User: The target is an archaeal FAD synthase.

Target sequence: MRKVMVFGTFDILHAGHLKFLEEAKKLGGKDAKLIAVIARDSTVQKVRGRPPIFSEEDRRKLIEGLKPVDEAILGYEGGDMLKIVEEKKPDVIVLGYDQRKDMDQFIDELRSRGINAEVYRLPKYGELNSSSIIVKKIVEMANKWGISGRELERRERSGR

Starting minibinder: MKKFDFNDPEYSNEELLTFAFYTLLFGDPNDPEDIKKRKWAVKFLKKRGYLKPNMEKILKSLQ

Backbone model:
Amino acid sequence: MRKVMVFGTFDILHAGHLKFLEEAKKLGGKDAKLIAVIARDSTVQKVRGRPPIFSEEDRRKLIEGLKPVDEAILGYEGGDMLKIVEEKKPDVIVLGYDQRKDMDQFIDELRSRGINAEVYRLPKYGELNSSSIIVKKIVEMANKWGISGRELERRERSGR
Amino acid sequence: MKKFDFNDPEYSNEELLTFAFYTLLFGDPNDPEDIKKRKWAVKFLKKRGYLKPNMEKILKSLQ
């Protein structure tokens, strides 16, 4: 049974995230197990200058409920990717299109720690890929369909 | 108030999927209308095979 590991914030889920998770699991072969590592709220705040829309535990629980995902766990505060790789010992690591842009350097870091996982990069999936575009579309749809959009409207005002 | 319409040709499949995922996590858990919309989102996503059988249990823990 091969273990596949992926990393991400996975804030507002979209079809691109789902496609990424499905394709990543396939790279582990038949009967692979997919482990998704969810970025901590503090890590996102540090990197992006603002918190995600959904809490780390809500993001983890939603990802855990998706069919391709076998396990969803929280990353370490401070974003120490190599530490969780050492602990979980995946056979395959799958990077998104924008993660670890210097892939050779990332592989060298893994090998220097005795980690022999295969490393793959998948392309960008889907067309909804900006937080502001996604939020505006969701508010429009929520208003049309009568779902409370009050928190999204508050975030849109404060983030702009 | 407009009714939720999974067949609205104005929206692409990608837009509907994104909205369905958003609906699972967002809204007032004490508003009966938001609870109804969340149930609709679960049915939509289950019909397409994206959710595990235990998603309802997971969603209750989010509330």

All structures and binding outcomes here are computed predictions, not measurements.

The first mutant is Leu51Gln + Lys52His. In a binder loop, Leu51 grazes the target, while Lys52 hydrogen-bonds to the target backbone at Glu64, Gly65 and Val69. Is it expected to bind less well than the starting design?

Model: Yes, far weaker binding is predicted. No reliable pose emerges, so the new contacts are unknown. Histidine may be too short to reproduce lysine's hydrogen bonds, though either swap could be responsible. The starting design remains the current lead.

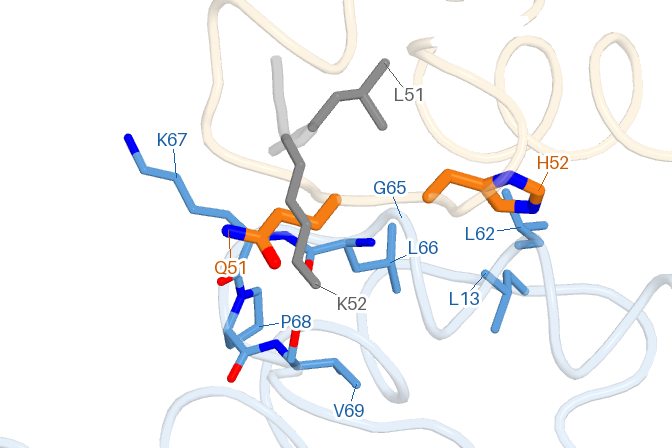
Leu51Gln + Lys52His laid onto the earlier pose near target Gly65 and Val69, with old side chains gray, new ones orange and target residues blue. Only one of the repeated predictions is pictured each time, with dashes for its possible hydrogen bonds; the text goes by what most predictions agree on, which may be fewer bonds.

User: In the binder's first helix, Glu15 forms a salt bridge with target Lys137, and Phe19 lies against target Met141, Ala142, Trp145 and Ile147. Does Glu15Asn + Phe19Asp weaken or strengthen the modelled grip?

Model: It greatly weakens the predicted grip, leaving no dependable pose. Asparagine cannot keep the salt bridge, and aspartate is probably costly to bury against such a hydrophobic patch.

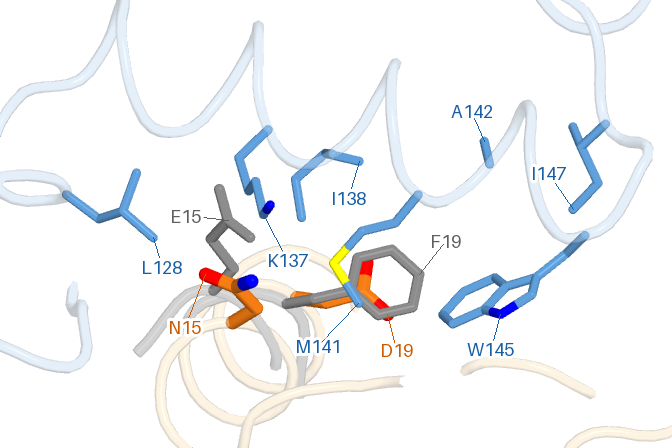
Glu15Asn + Phe19Asp beside target Lys137, Met141 and Trp145.

User: Binder Leu25 touches target Phe54 and Leu62, and binder Phe26 touches target Phe54, Glu151 and Leu152. What's the computed binding outcome of Leu25Arg + Phe26Lys?

Model: A predicted reduction. Both new residues reach target Phe54, and Lys26 forms a salt bridge with target Glu151, but their contacts with the target leucines disappear. The charge pair apparently cannot repay the lost hydrophobic packing.

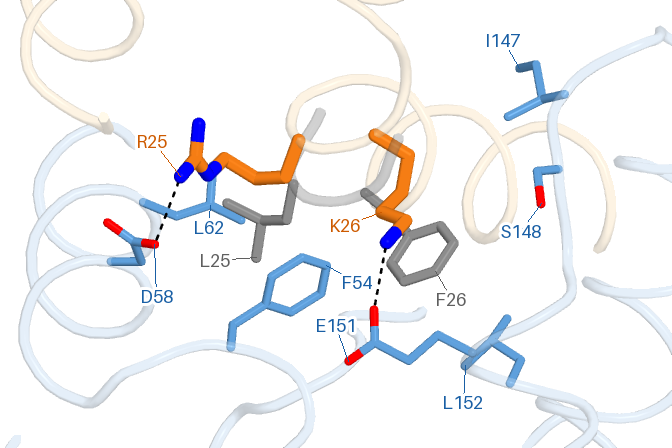
Leu25Arg + Phe26Lys near target Phe54, Leu62 and Glu151.

User: Binder Phe4, in the opening loop, rests on target Trp145, and Thr18, in the first helix, meets target His14 and Leu128. Does Phe4Asn + Thr18Ala improve or worsen modelled binding?

Model: It improves predicted binding, and this mutant becomes the current lead. Both new residues only brush the target, but binder Phe21 gains contact with target Leu62, and binder Leu25 with target Asp58. Binder Glu14 also loses an unfavourable approach to target Glu127. A smaller residue at 18 may let the helix settle better, though neither swap is tested alone.

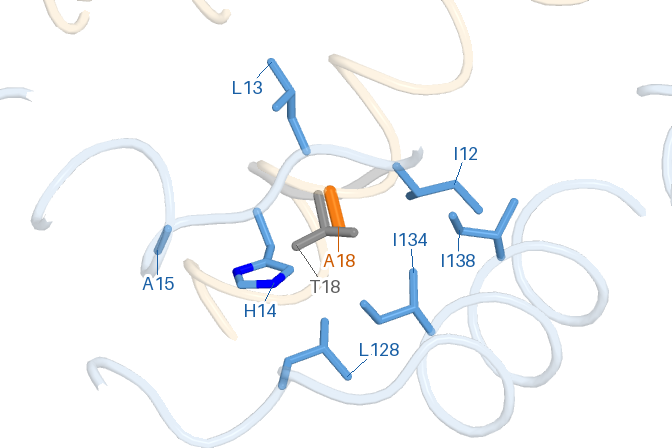
Thr18Ala among target His14, Leu128 and Ile134.

User: On the first helix, Phe21 sits against target Leu13, Leu18, Leu62 and Leu66, while binder Leu24 skims that same Leu62. Were the binder to carry Phe21Met + Leu24Glu, how would it fare?

Model: It is predicted to fare far worse than the current lead, with no trustworthy pose. This leucine cluster plausibly prefers a broad ring to a flexible methionine with a charge nearby.

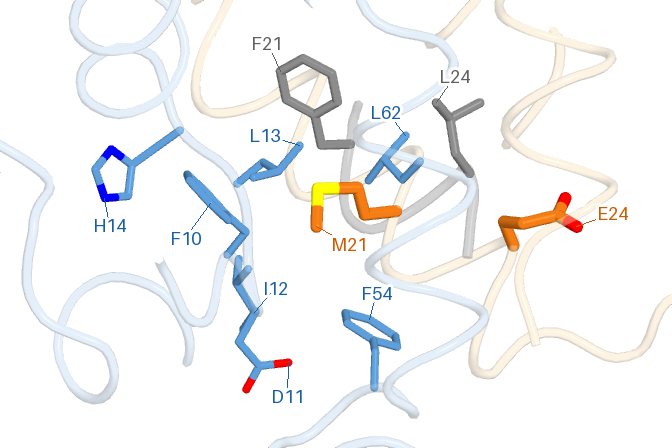
Phe21Met + Leu24Glu laid onto the earlier pose near target Leu13, Phe54 and Leu62.

User: Binder Leu17 touches target Ala15, while Asp34, in the binder's second helix, makes no lasting contact. Is Leu17Ile + Asp34Met favourable or unfavourable?

Model: Favourable in the prediction, so both swaps carry forward. Ile17 keeps the Ala15 contact, and Met34 reaches target Ile147. Binder Tyr11 and Ala18 also pick up target Lys137 and His14, respectively. Methionine may extend the hydrophobic interface, but its share cannot be separated from isoleucine's.

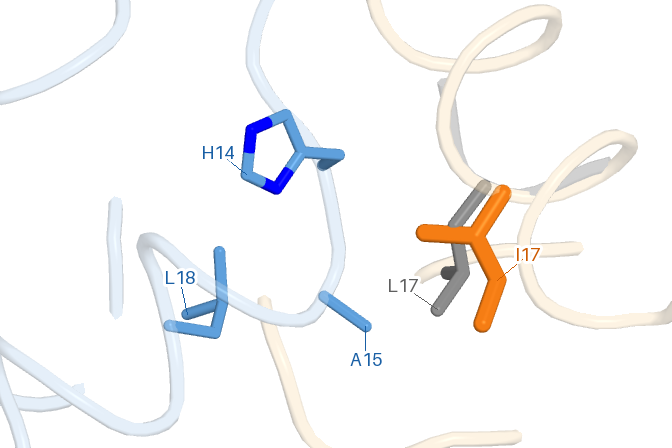
Leu17Ile beside target His14, Ala15 and Leu18.

User: Binder Asp8 pairs with target Lys144, binder Lys52 holds the target backbone, and the binder's own Leu62 touches target Asp58 and Lys61. Would one expect Asp8Tyr + Lys52Arg + Leu62Tyr to bind less well than the current lead?

Model: Yes, much weaker binding is expected, and the binder cannot be placed reliably. Arginine retains the charge but may not fit where lysine does. Losing the salt bridge or enlarging binder residue 62 could also matter.

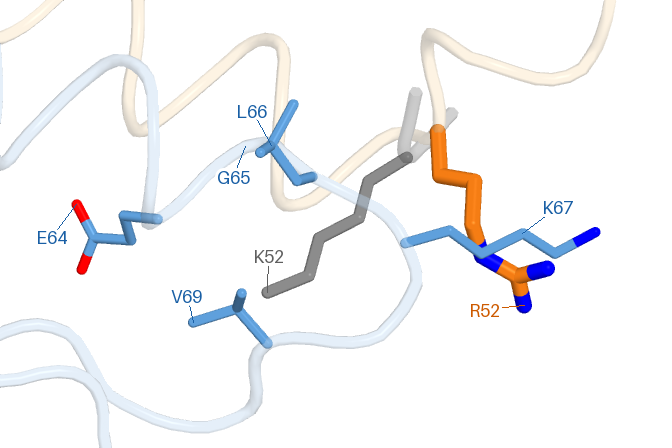
Lys52Arg laid onto the earlier pose near target Glu64, Gly65 and Val69.

User: Binder Tyr11 lies against target Lys137, Met141 and Lys144, and binder Ile17 against target Ala15. Does Tyr11His + Ile17Arg loosen or tighten the predicted grip?

Model: It loosens the modelled grip severely, with no convincing pose. Arginine probably suits the small nonpolar contact poorly, and histidine offers less packing surface than tyrosine.

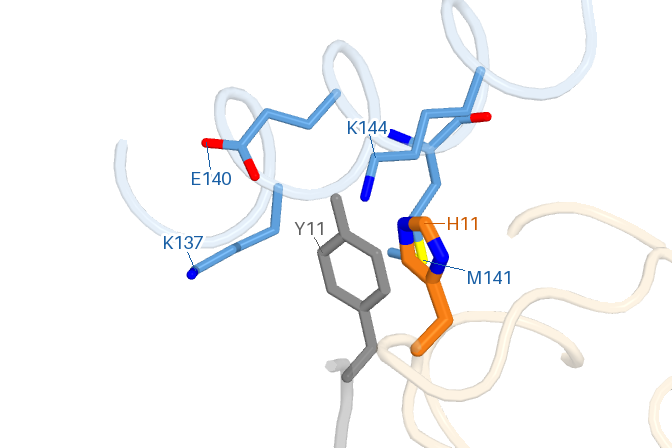
Tyr11His laid onto the earlier pose near target Lys137, Met141 and Lys144.

User: Binder Glu10 forms a salt bridge with target Lys144 but sits near target Glu140, and binder Leu16 touches target Met141. What's the outcome of Glu10Ser + Leu16Ser?

Model: A reduction in predicted binding. The serines scarcely reach Lys144 and Met141, and binder Phe19 loses target Ile138. Any relief from charge repulsion seems outweighed by the lost contacts.

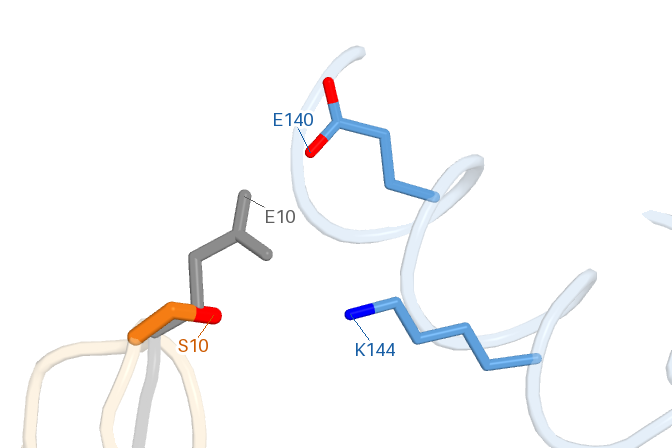
Glu10Ser beside target Glu140 and Lys144.

User: Binder Asn4 has no stable contact, Asp5 grazes target Trp145, and the backbone of binder Gln63 hydrogen-bonds to target Asp58. Can you tell me whether Asn4Val + Asp5Met + Gln63Asn improves or worsens modelled binding?

Model: Neither; the prediction looks neutral, and the current lead stays. Val4 remains unengaged, Met5 meets target Met141, Lys144 and Trp145, and Asn63 adds a hydrogen bond to Asp58. The contacts do not explain why no gain follows.

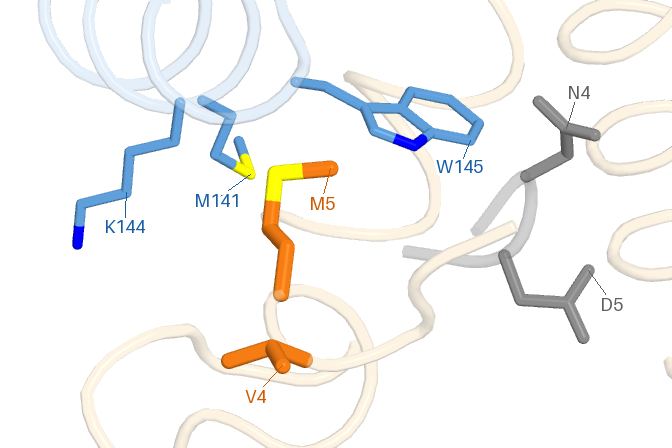
Asn4Val + Asp5Met near target Met141, Lys144 and Trp145, with the old binder laid onto the new pose.

User: Binder Phe19 covers the patch around target Met141 and Trp145, and binder Lys52 bonds to the backbone around target Gly65. How would a binder carrying Phe19Gln + Lys52Val fare?

Model: Far worse than the current lead, by prediction, and without a credible pose. Glutamine likely covers the hydrophobic patch poorly, while valine's side chain cannot donate hydrogen bonds.

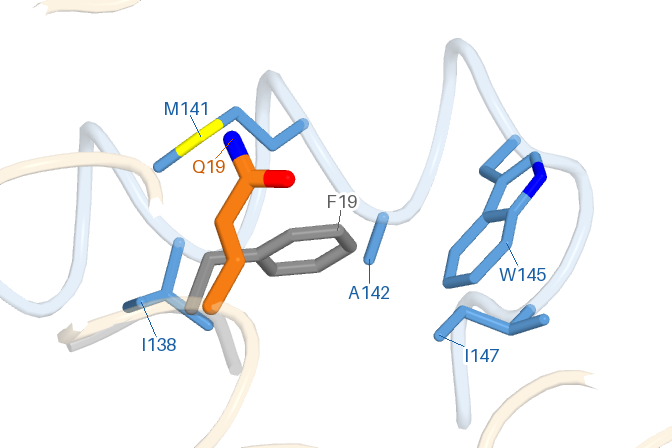
Phe19Gln laid onto the earlier pose near target Met141, Trp145 and Ile147.

User: Binder Ile17 touches target Ala15, Gly49 skims target Lys67, and Met55, in the third helix, rests on target Gly65. State whether Ile17Phe + Gly49Trp + Met55His is favourable or unfavourable.

Model: Strongly unfavourable, as computed. With no reliable pose, the cause is uncertain: phenylalanine might crowd Ala15, tryptophan might strain the binder loop, or histidine might be too polar for its site.

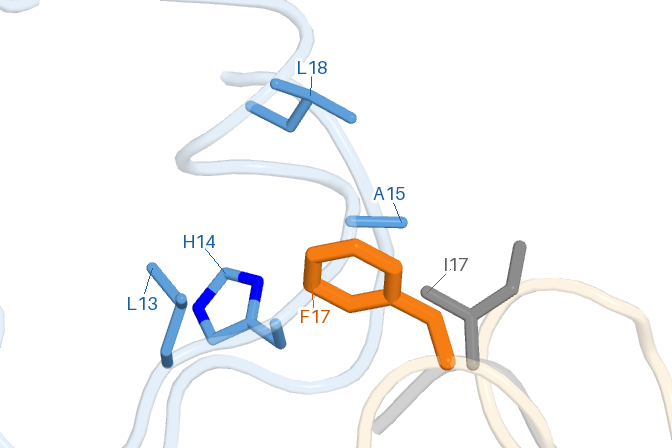
Ile17Phe beside target His14, Ala15 and Leu18.

User: Binder Phe6 leans on target Met141 and Trp145, and binder Lys52 still holds the target backbone. Is Phe6Val + Lys52Asp expected to bind less well than the current lead?

Model: Yes, far weaker binding is predicted, and the pose is unresolved. Aspartate would presumably face backbone carbonyls with a negative charge and no hydrogen to donate, while valine offers less surface than phenylalanine.

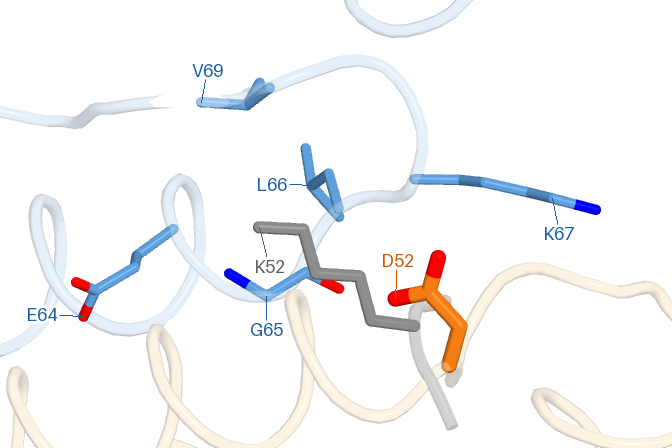
Lys52Asp laid onto the earlier pose near target Glu64, Gly65 and Val69.

User: Binder Asn4 is unengaged, Phe26 now touches target Ile147 and Ser148, and binder Met55 touches target Gly65. Does Asn4Leu + Phe26Ala + Met55Phe weaken or strengthen the modelled grip?

Model: It strengthens the predicted grip, making this the current lead. Leu4 settles on target Met141, Lys144 and Trp145, and binder Phe55 spans target Leu62 and Gly65. Binder Ala26 makes only glancing contact, and binder Asp8 and Glu10 lose their salt bridges to Lys144. The added hydrophobic packing may outweigh those losses, though no single swap can take the credit.

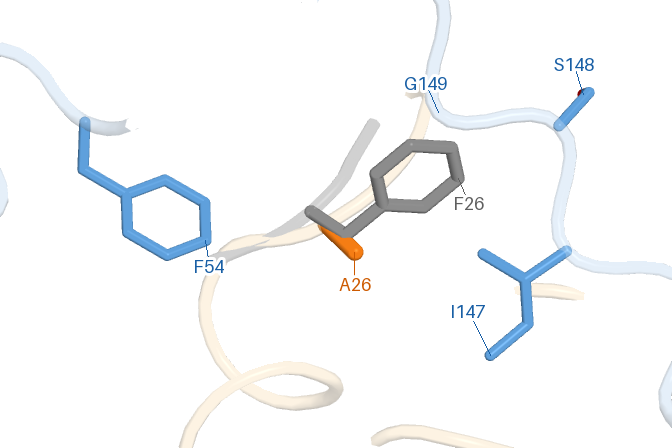
Phe26Ala near target Phe54, Ile147 and Ser148.

User: Binder Phe19 covers the target's Trp145 patch, binder Leu25 meets target Phe54, Asp58 and Leu62, and binder Ile58 touches target Lys61. What's the outcome of Phe19Tyr + Leu25Asp + Ile58Trp?

Model: A large predicted reduction. Tyr19 loses target Ile147 and Asp25 keeps only target Phe54, although Trp58 adds target Leu62. Binder Trp40 also loses target Trp145. Aspartate is probably unwelcome on a largely nonpolar surface beside target Asp58, and tyrosine's hydroxyl may disturb the fit.

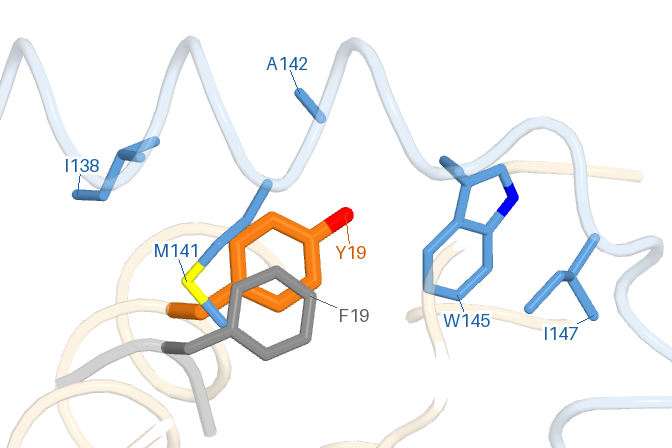
Phe19Tyr among target Met141, Trp145 and Ile147.

User: Binder Ile17 touches target His14 and Ala15, binder Tyr22 meets target Phe54, Ile138 and Leu152, and binder Gly49 grazes target Lys67. Does Ile17Pro + Tyr22Trp + Gly49Ala improve or worsen predicted binding?

Model: It worsens modelled binding. Trp22 adds target Ala142 and Ile147, but Pro17 hardly reaches the target and Ala49 gains nothing. Proline may also distort the first helix, since it lacks a backbone hydrogen to donate.

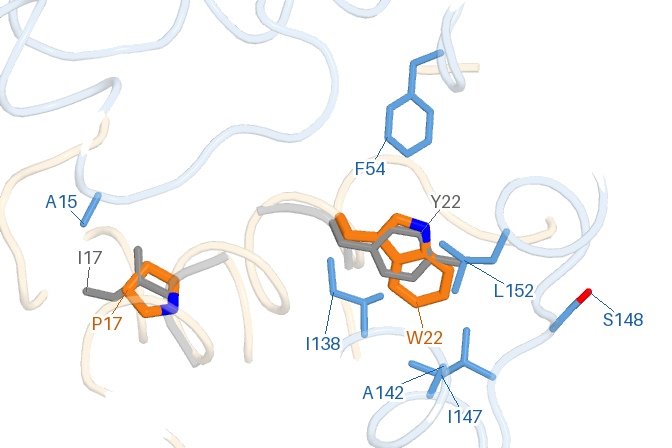
Ile17Pro + Tyr22Trp near target Ala15, Phe54 and Ile138.

User: Binder Ala18 touches target His14 and Ile134. Binder Lys37 lies along target Trp145 and Ile147, bonding to the former's backbone, and Lys52 holds its usual site. How would Ala18Ser + Lys37Val + Lys52Leu fare?

Model: It is expected to fare far worse than the current lead. Ser18 loses Ile134, and Val37 loses Trp145. Leu52 keeps the backbone-to-backbone bond with target Gly65 but drops those to target Glu64 and Val69. Removing the lysines' amino groups likely costs useful hydrogen bonds, though serine may contribute too.

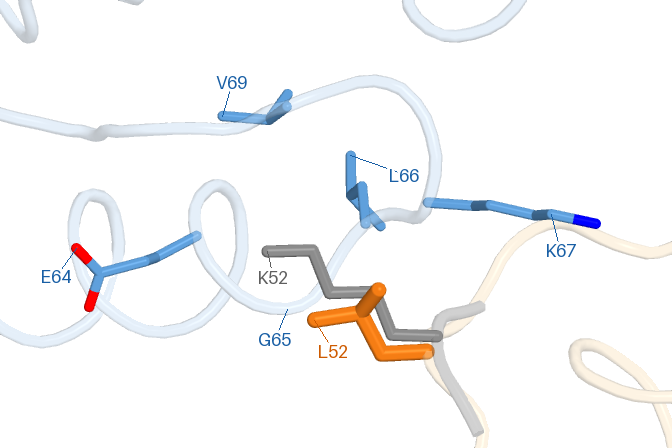
Lys52Leu beside target Glu64, Gly65, Lys67 and Val69.

User: Binder Tyr11 touches target Met141 and hydrogen-bonds to target Lys144, Tyr22 reaches target Phe54, Ile138 and Leu152, and binder Trp40 rests on target Trp145. Is Tyr11Phe + Tyr22Leu + Trp40Lys favourable or unfavourable?

Model: Neither; it is predicted to be neutral, so the current lead stays. Phe11 lies against target Met141, Lys144 and Trp145, Leu22 loses only Leu152, and Lys40 disengages. Binder Asp8 regains its salt bridge. Gains and losses may cancel, which suggests neither tyrosine hydroxyl is essential.

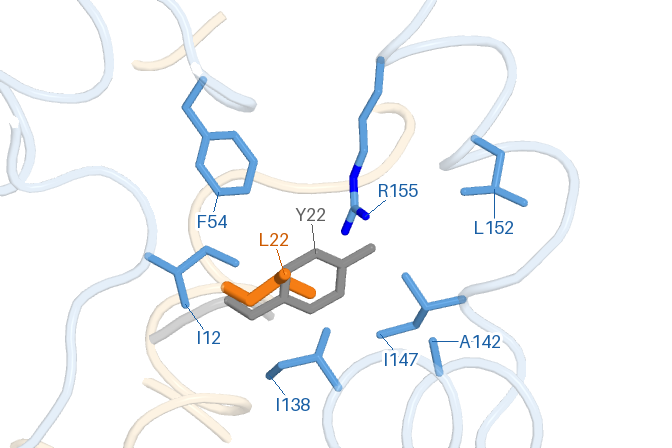
Tyr22Leu among target Phe54, Ile138 and Leu152.

User: Binder Tyr22 has those same contacts, and binder Phe55 covers target Leu62 and Gly65. Would one expect Tyr22Trp + Phe55Asn to bind less well than the current lead?

Model: Yes, weaker binding is predicted. Trp22 again adds target Ala142 and Ile147, but binder Phe19 loses Ile147, and Asn55 makes no lasting contact. Tryptophan may compete with Phe19 for room, while asparagine seems too small and polar to replace the ring.

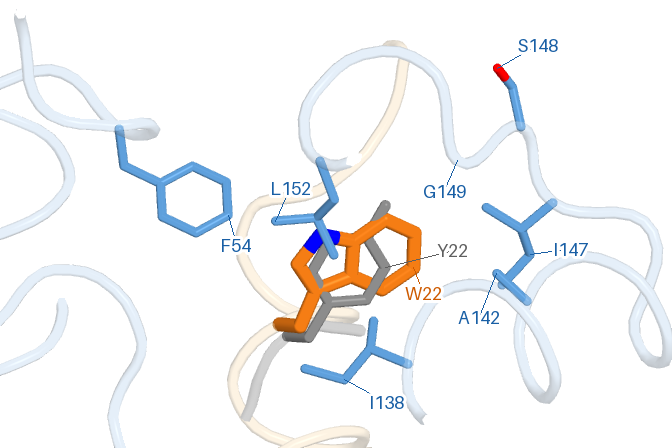
Tyr22Trp among target Phe54, Ala142 and Ile147.

User: Which design ranks best overall?

Model: The one produced by Asn4Leu + Phe26Ala + Met55Phe. Relative to the start it carries Phe4Leu + Leu17Ile + Thr18Ala + Phe26Ala + Asp34Met + Met55Phe, and it is predicted to bind far better, with a confidently modelled interface.

Its sequence: MKKLDFNDPEYSNEELIAFAFYTLLAGDPNDPEMIKKRKWAVKFLKKRGYLKPNFEKILKSLQ

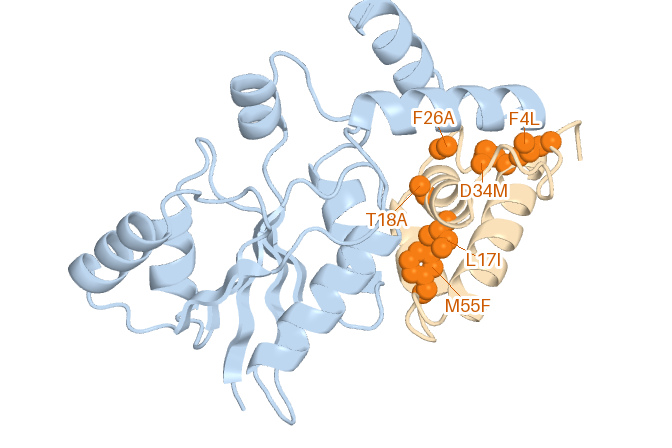
The whole final complex, with the target pale blue, the binder pale orange and side chains that differ from the start as orange spheres.

User: What does this target want from a binder?

Model: The predictions favour a hydrophobic face on the first helix, although every mutant combines swaps, so individual preferences are inferences. Binder Phe19 covers target Met141, Ala142, Trp145 and Ile147, binder Phe21 meets the target's leucine cluster, and binder Leu25 spans target Phe54 and Leu62. On the same helix, a medium aliphatic residue suits position 17, alanine suits 18, and tyrosine or leucine serves at 22.

Around that face, they favour nonpolar side chains at binder positions 4, 34 and 55, while 26 can be small. Lysine at 52, and probably at 37, supplies hydrogen bonds to the target backbone, whereas salt bridges to target Lys144 appear dispensable.

They disfavour charged or small polar residues at the main hydrophobic contacts, proline in the first helix, and every tested mutant that replaces Lys52 or Phe19, even with a close relative. Extra bulk or extra contact alone does not reliably improve predicted binding.